Designing a minibinder against NrdH-redoxin

Our starting design is an 83-residue minibinder that lays its first helix against NrdH-redoxin from a Thorarchaeota archaeon. Every structure and outcome here is a computed prediction, and none is an experimental measurement.

Target sequence: MKATVYIAPQCPHAAKLIEFLAANGVEMEKKSILDGDNVVRELFEVSKQRAVPVAVIDGEVFVGFDRRVERRLKRKLEGTGSV

Starting design: NSEEELSEEEEEFEELTQKQEREAYFNFTYYLHLSEKKGGKFSDEIKELKRTYDALMKTSSKKEKLRLSLKIGRIAERIARKQ

In silico complex, binder last:
Amino acid sequence: MKATVYIAPQCPHAAKLIEFLAANGVEMEKKSILDGDNVVRELFEVSKQRAVPVAVIDGEVFVGFDRRVERRLKRKLEGTGSV
Amino acid sequence: NSEEELSEEEEEFEELTQKQEREAYFNFTYYLHLSEKKGGKFSDEIKELKRTYDALMKTSSKKEKLRLSLKIGRIAERIARKQ
Repeated sequence: MKATVYIAPQCPHAAKLIEFLAANGVEMEKKSILDGDNVVRELFEVSKQRAVPVAVIDGEVFVGFDRRVERRLKRKLEGTGSV
Repeated sequence: NSEEELSEEEEEFEELTQKQEREAYFNFTYYLHLSEKKGGKFSDEIKELKRTYDALMKTSSKKEKLRLSLKIGRIAERIARKQ
């Protein structure tokens, strides 16, 4: 299973999200908003906002990392990985 | 688990506040980097951006965090219009 993760250097919430995904065996392709305006445009098109971090897994978008996002991720990882 | 229960309204407010702070982080990081790549362009706006972001990181008031986050967005918009 692979996630696209949009970040920036030293992002306050990205460490928790990355640790969570790694602990669940999710492979990550990390894209920095500083790598180019195309990354910022891609982020906006996919999530309709420009805040980071953002994870995209099987077309589903996860913005930030709070209690609700963590619950959604757990449900997705259990359902997607099992099927 | 009888010790902690967040109302739906408190979770929504906390989620909104965190989104605004993540957007402020994006605007600070992106436009600081842009200024550096362009030889220090937008120096007045960058000084204001740095001052405002520093205040955001130092305050514990949710009301102030929201106000400062929105101010960072306005500074970023001014930079974007000049680009």

Binder Glu11 forms a salt bridge with target Arg68, while binder Glu15 sits near the similarly charged target Asp66. Binder Arg22 rests against target His13 and Gly64. Binder Tyr25 lies against target Ala8, Gln10, Cys11, Pro12 and Val52, hydrogen bonding to the backbone from Pro9 through Cys11. Binder Phe26 meets target Ile33, Val40 and Arg50. Further along, binder Tyr30 touches target Val40, and binder Thr29 and His33 touch target Leu34.

All changes are made in the binder, each time to the best design so far, which we call the baseline.

Q: Would you label serine 61 to aspartate a gain, a loss, or neutral for predicted binding?

A: Neutral in the prediction. Neither side chain makes lasting contact with the target from this loop position, and we keep the starting design.

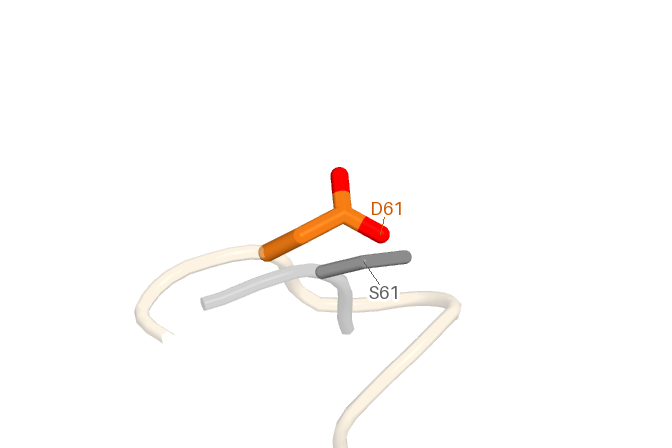
Serine 61 to aspartate, with the old side chain gray and the new one orange; target residues, blue in close-ups, are too distant to appear. Only one of the repeated predictions is pictured each time, with dashes for its possible hydrogen bonds; the text goes by what most predictions agree on, which may be fewer bonds.

Q: How would you categorise the modelled effect of tyrosine 31 to asparagine: affinity-enhancing, affinity-reducing, or affinity-neutral?

A: Affinity-neutral in the model. This first-helix tyrosine only grazes target Arg50, and asparagine has no steady contact, so the ring seems to contribute little. The baseline stays.

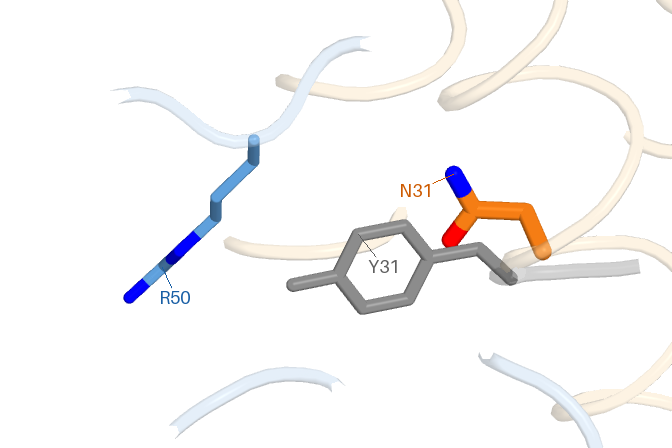
Tyrosine 31 to asparagine, beside target Arg50.

Q: So if I change phenylalanine 26 to glutamate, does computed binding go down?

A: Yes, predicted binding drops sharply. The ring lies against target Ile33, Val40 and Arg50, and with glutamate the binder cannot be placed reliably. Burying a charge beside hydrophobic side chains probably costs more than the nearby arginine repays. We keep phenylalanine.

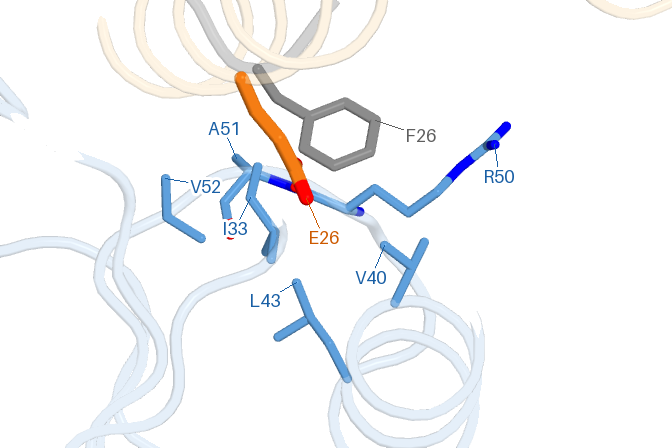
Phenylalanine 26 to glutamate, laid onto the earlier pose, with target Ile33, Val40 and Arg50.

Q: With glutamate 11 changed to proline, would one anticipate predicted binding to fall below the baseline's?

A: Yes, weaker binding is predicted. Proline cannot form the salt bridge to target Arg68, and the binder's placement becomes uncertain. Proline also lacks the backbone hydrogen that helices use for bonding, which may add to the cost. Glutamate stays.

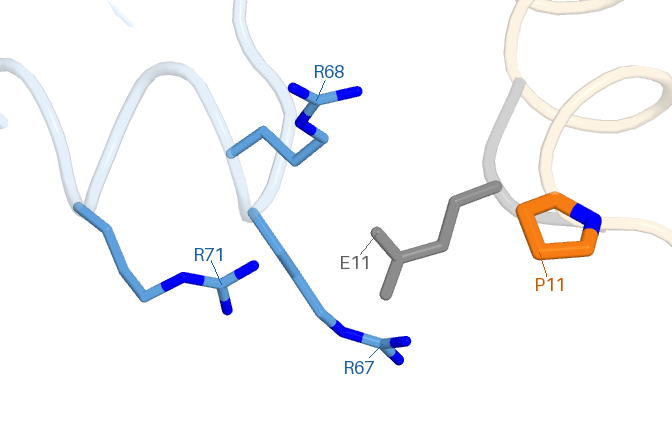
Glutamate 11 to proline, near target Arg67, Arg68 and Arg71.

Q: Does lysine 19 to tyrosine, with phenylalanine 26 to tryptophan, raise, lower, or preserve modelled binding?

A: The pair lowers predicted binding. Binder Lys19, on the first helix, has no steady partner, whereas Phe26 occupies the patch around target Ile33 and Val40. Tryptophan may be too bulky, but with two changes and no dependable structure we cannot assign blame. Neither is kept.

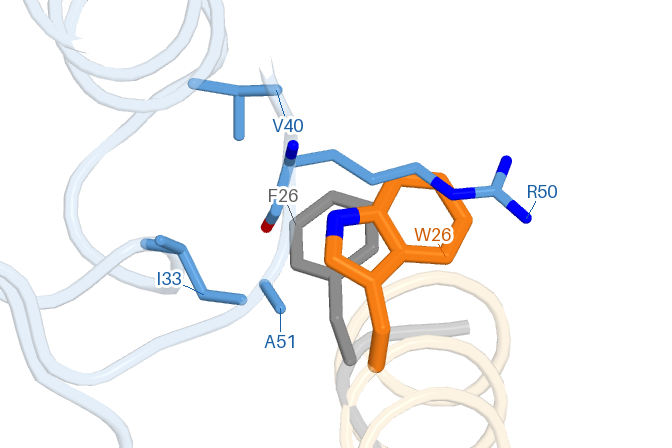
Phenylalanine 26 to tryptophan, with target Ile33, Val40, Arg50 and Ala51.

Q: Is tyrosine 25 to glycine, with histidine 33 to lysine, a gain, a loss, or neutral?

A: A predicted loss. Glycine removes the ring lying along the target loop around Cys11, and lysine replaces the ring touching target Leu34. Either could matter, and the resulting arrangement is too uncertain to interpret. The baseline stands.

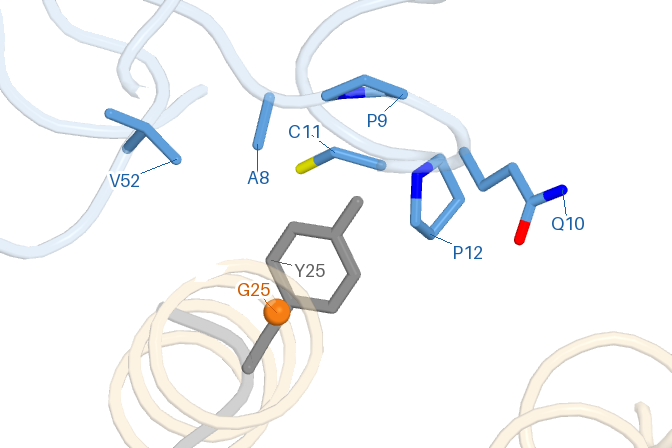
Tyrosine 25 to glycine, beside target Ala8 through Pro12 and Val52.

Q: Is arginine 22 to lysine predicted to be affinity-enhancing, affinity-reducing, or affinity-neutral?

A: It is modelled as affinity-reducing. Arginine rests on target His13 and Gly64, while the lysine design finds no convincing position. Both are positive, so arginine's reach or flat end group may be what counts. We retain it.

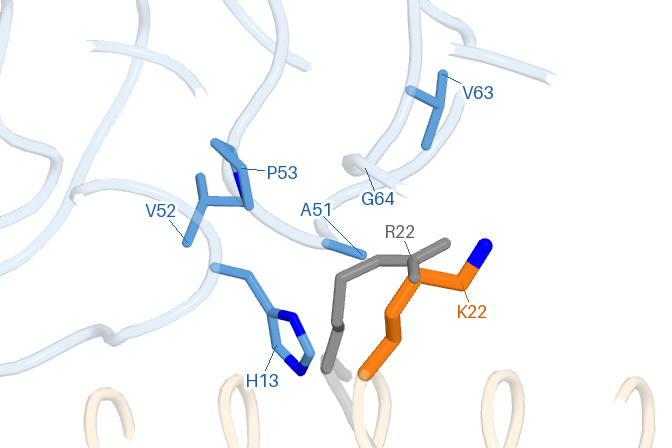
Arginine 22 to lysine, with target His13, Val52, Val63 and Gly64.

Q: If I introduce phenylalanine 26 to isoleucine and threonine 29 to isoleucine, does modelled binding go down?

A: Yes, it is expected to drop. In the baseline, the phenylalanine meets target Ile33, Val40 and Arg50, and the threonine meets target Leu34; the new contacts are unresolved. Hydrophobic character alone seems insufficient, though the two effects cannot be separated. Both changes are discarded.

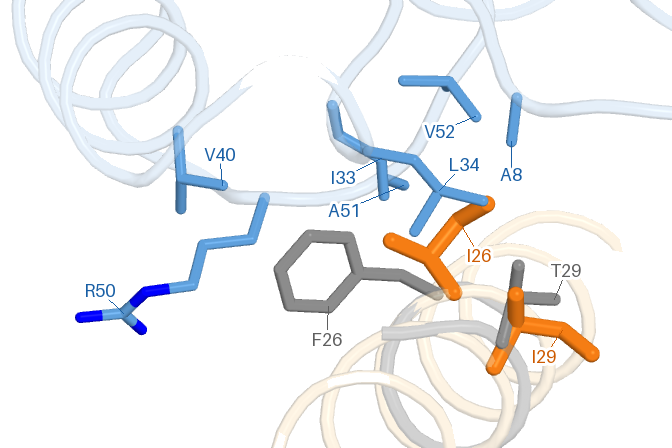
Phenylalanine 26 and threonine 29 each to isoleucine, near target Ile33, Leu34 and Val40.

Q: Would one expect the phenylalanine 26 to glutamine design to bind less well than the baseline?

A: Yes, it is predicted to bind less well. No clear bound arrangement emerges, but a flexible polar amide is plausibly a poor substitute for a ring against target Ile33 and Val40. The penalty is milder than with glutamate, consistent with an extra cost for burying charge. Phenylalanine remains.

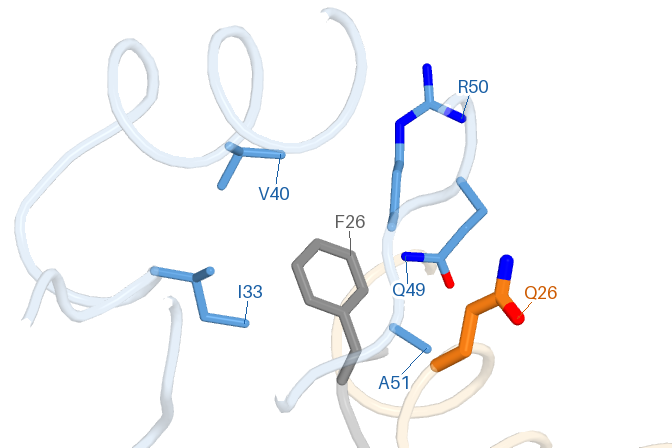
Phenylalanine 26 to glutamine, with target Ile33, Val40 and Arg50.

Q: Can you say whether tyrosine 25 to methionine raises, lowers, or preserves predicted binding?

A: It lowers computed binding. Methionine offers neither the flat ring nor the hydroxyl that tyrosine presents to the target loop around Cys11. That may explain the result, although the new contacts cannot be trusted. We keep tyrosine.

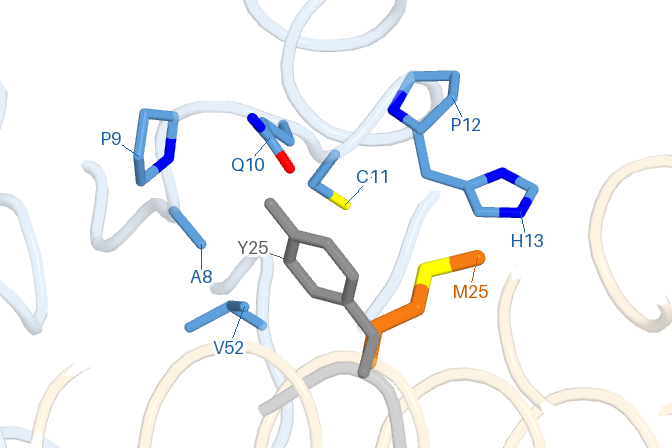
Tyrosine 25 to methionine, beside target Ala8 through His13 and Val52.

Q: Which label fits glutamate 11 to glutamine: gain, loss, or neutral?

A: Loss, according to the prediction. Glutamine has a similar shape and suits a helix, but it cannot make a salt bridge with target Arg68, and the binder's position becomes doubtful. This points to the charge itself, so glutamate stays.

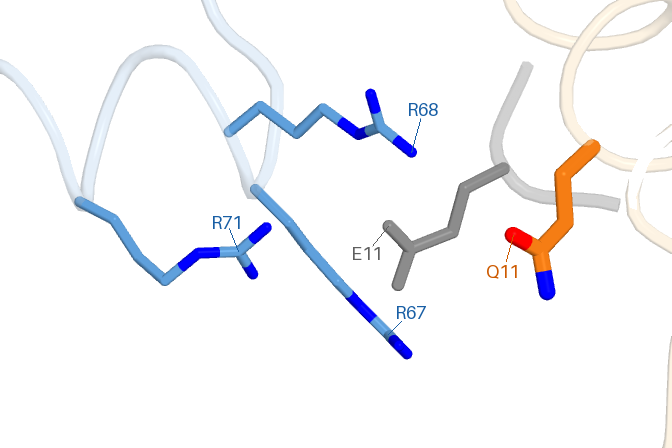
Glutamate 11 to glutamine, laid onto the earlier pose, near target Arg67, Arg68 and Arg71.

Q: Would you class the computed effect of glutamate 23 to lysine as affinity-enhancing, affinity-reducing, or affinity-neutral?

A: Affinity-enhancing, by a large predicted margin. This design becomes the baseline. On the first helix, glutamate only brushes target Ala51, and lysine only brushes target Arg50 and Ala51, so direct contacts do not explain the gain.

The neighbours shift, however. Binder Gln18 now meets target His13, and binder Arg22 gains contact with target Val63 and a backbone-to-backbone hydrogen bond with target Val52. Binder Tyr25 gives up its packing against target Ala8 and Gln10 and its hydrogen bond to target Pro9. The helix may be settling into a more favorable position.

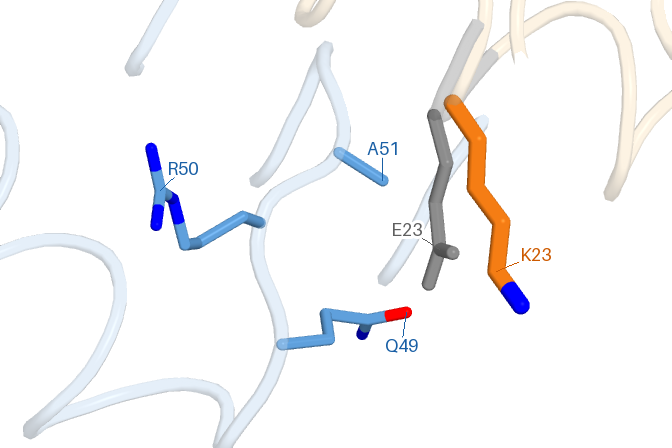
Glutamate 23 to lysine, beside target Gln49, Arg50 and Ala51.

Q: So if I now change tyrosine 25 to glutamine and tyrosine 30 to tryptophan, does predicted binding go down?

A: Yes, modelled binding falls steeply. In the baseline, binder Tyr25 covers target Cys11, Pro12 and His13, and binder Tyr30 touches target Val40. Removing one ring and enlarging the other leaves no reliable placement, and either could be responsible. We take neither forward.

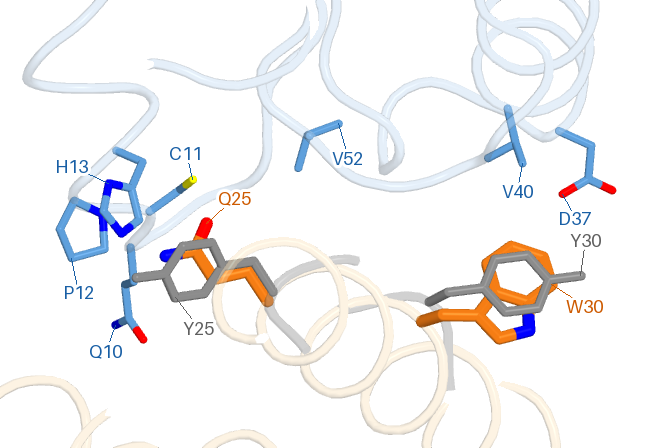
Tyrosine 25 to glutamine and tyrosine 30 to tryptophan, with target Cys11, Pro12, His13 and Val40.

Q: With tyrosine 25 to glycine and serine 35 to asparagine, would one anticipate lower predicted binding than the baseline's?

A: Yes, predicted binding is weaker. Glycine loses the hold on target Cys11, Pro12 and His13, while position 35, further along the helix, has no steady contact either way. Binder Glu21 also leaves target His13, and binder Arg22 loses its hydrogen bond to target Val52 and contact with target Val63. The missing ring is the likelier cause, though it is not tested alone. The baseline holds.

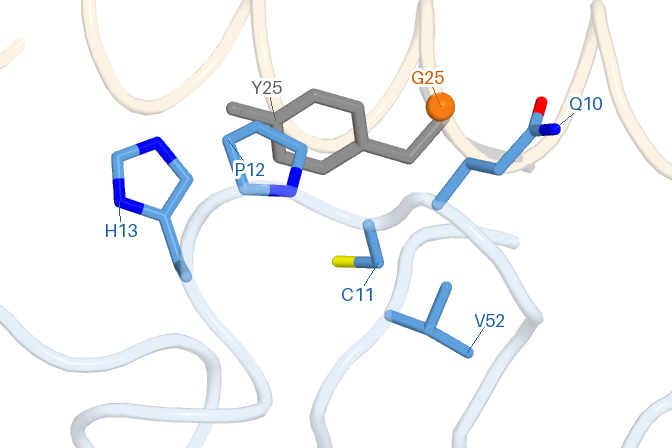
Tyrosine 25 to glycine, near target Gln10 through His13 and Val52.

Q: Does glutamate 21 to leucine raise, lower, or preserve computed binding?

A: It raises predicted binding, and leucine joins Lys23 in the baseline. Glutamate touches target His13, whereas leucine has no steady contact in this design. Elsewhere, binder Phe26 gains target Val52 and binder Thr29 gains target Pro9, while binder Gln18 and Arg22 stop packing against target His13 and Pro53, respectively. Leucine favors helices and may help indirectly, but the contacts leave the cause open.

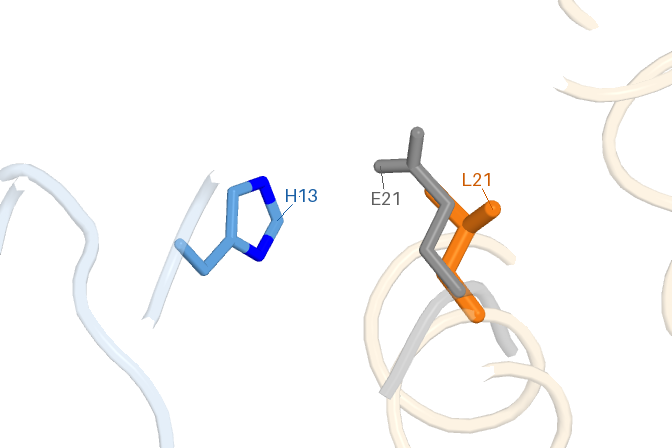
Glutamate 21 to leucine, beside target His13.

Q: Is arginine 22 to lysine, together with tyrosine 31 to serine, a gain, a loss, or neutral?

A: A large predicted loss. Lysine keeps the backbone bond to target Val52 and the contact with target Val63, but trades packing against target Val52 and Gly64 for Ala51. Serine loses the light touch on target Arg50. A new salt bridge from binder Lys37 to target Asp37 apparently cannot compensate, and both changes are dropped.

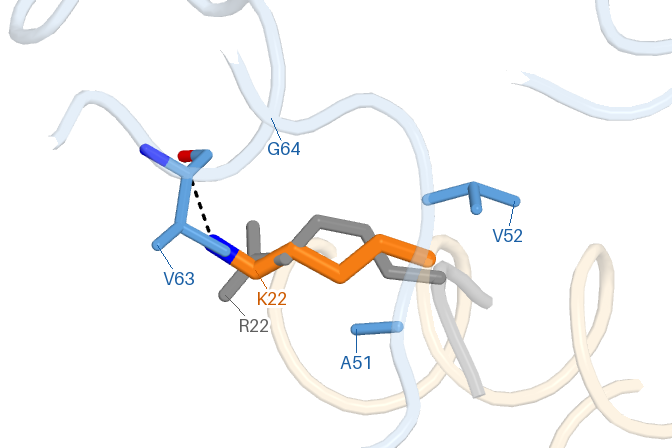
Arginine 22 to lysine, with target Ala51, Val52, Val63 and Gly64.

Q: How would you categorise the predicted effect of glutamate 15 to aspartate with glutamine 18 to asparagine: affinity-enhancing, affinity-reducing, or affinity-neutral?

A: Affinity-enhancing in the prediction, so both enter the baseline. Each first-helix side chain shortens by one carbon. Glutamate hardly reaches target Arg68, but aspartate forms a salt bridge with it, despite lying near the negative target Asp66. Asparagine skims target His13, as glutamine does, and also target Asp66. The bridge is a plausible reason, but neither change is isolated.

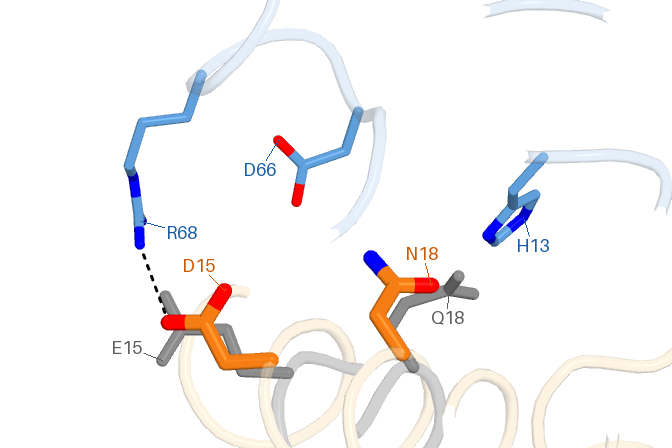
Glutamate 15 to aspartate and glutamine 18 to asparagine, near target His13, Asp66 and Arg68.

Q: If I introduce arginine 22 to lysine alone on this baseline, does modelled binding go down?

A: Yes, predicted binding drops. The backbone bond to target Val52 and the contact with Val63 survive, but packing again moves from target Val52 and Gly64 to Ala51. This supports a role for arginine's shape beyond its charge, and we keep it.

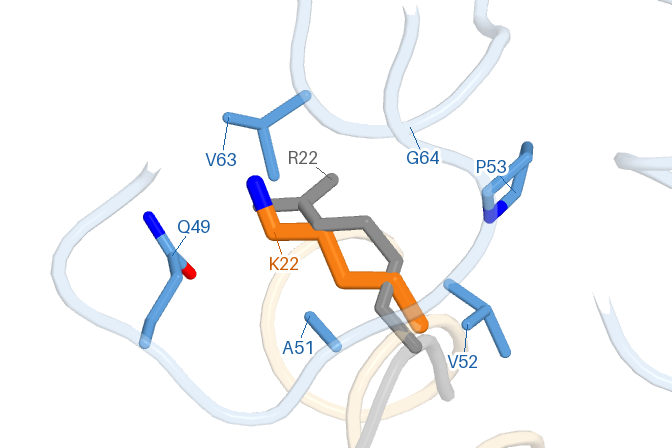
Arginine 22 to lysine, among target Ala51, Val52, Pro53, Val63 and Gly64.

The best design overall carries glutamate 15 to aspartate, glutamine 18 to asparagine, glutamate 21 to leucine and glutamate 23 to lysine. It is predicted to bind far better than the start, with a confidently modelled interface. In this final structure, binder Leu21 does rest against target His13. The second helix also takes part, with binder Tyr53 hydrogen bonding to the backbone of target Gln10 and binder Met57 touching target Pro12.

Final design: NSEEELSEEEEEFEDLTNKQLRKAYFNFTYYLHLSEKKGGKFSDEIKELKRTYDALMKTSSKKEKLRLSLKIGRIAERIARKQ

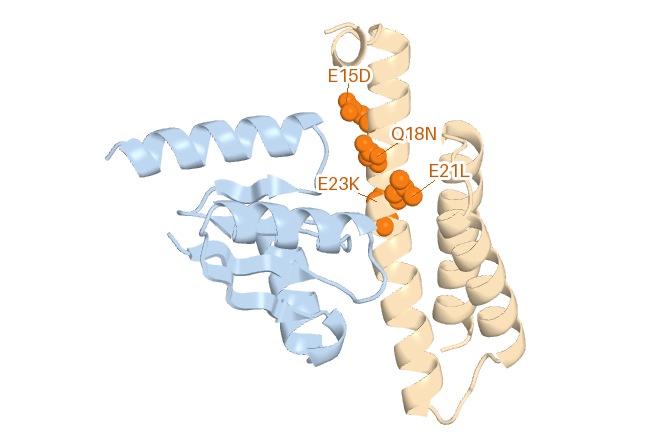
The final complex, with the target pale blue, the binder pale orange and side chains that differ from the start as orange spheres.

What, then, does this target want? The predictions favor a helix carrying Arg22, Tyr25 and Phe26. The arginine lies along target Val52, Val63 and Gly64, the tyrosine covers target Cys11 through His13, and the phenylalanine fills the largely hydrophobic patch around target Ile33, Val40 and Leu43. Binder Thr29, Tyr30 and His33 extend this surface, though none is tested alone.

Around that core, the predictions favor an acidic side chain within reach of target Arg68, supplied by binder Glu11 at the start and by Asp15, introduced alongside Asn18, at the end. They also prefer leucine at binder position 21 and lysine at 23 over glutamate. They argue against proline or glutamine at 11, lysine at 22, giving up the ring at 25, and polar replacements at 26, especially a negative charge.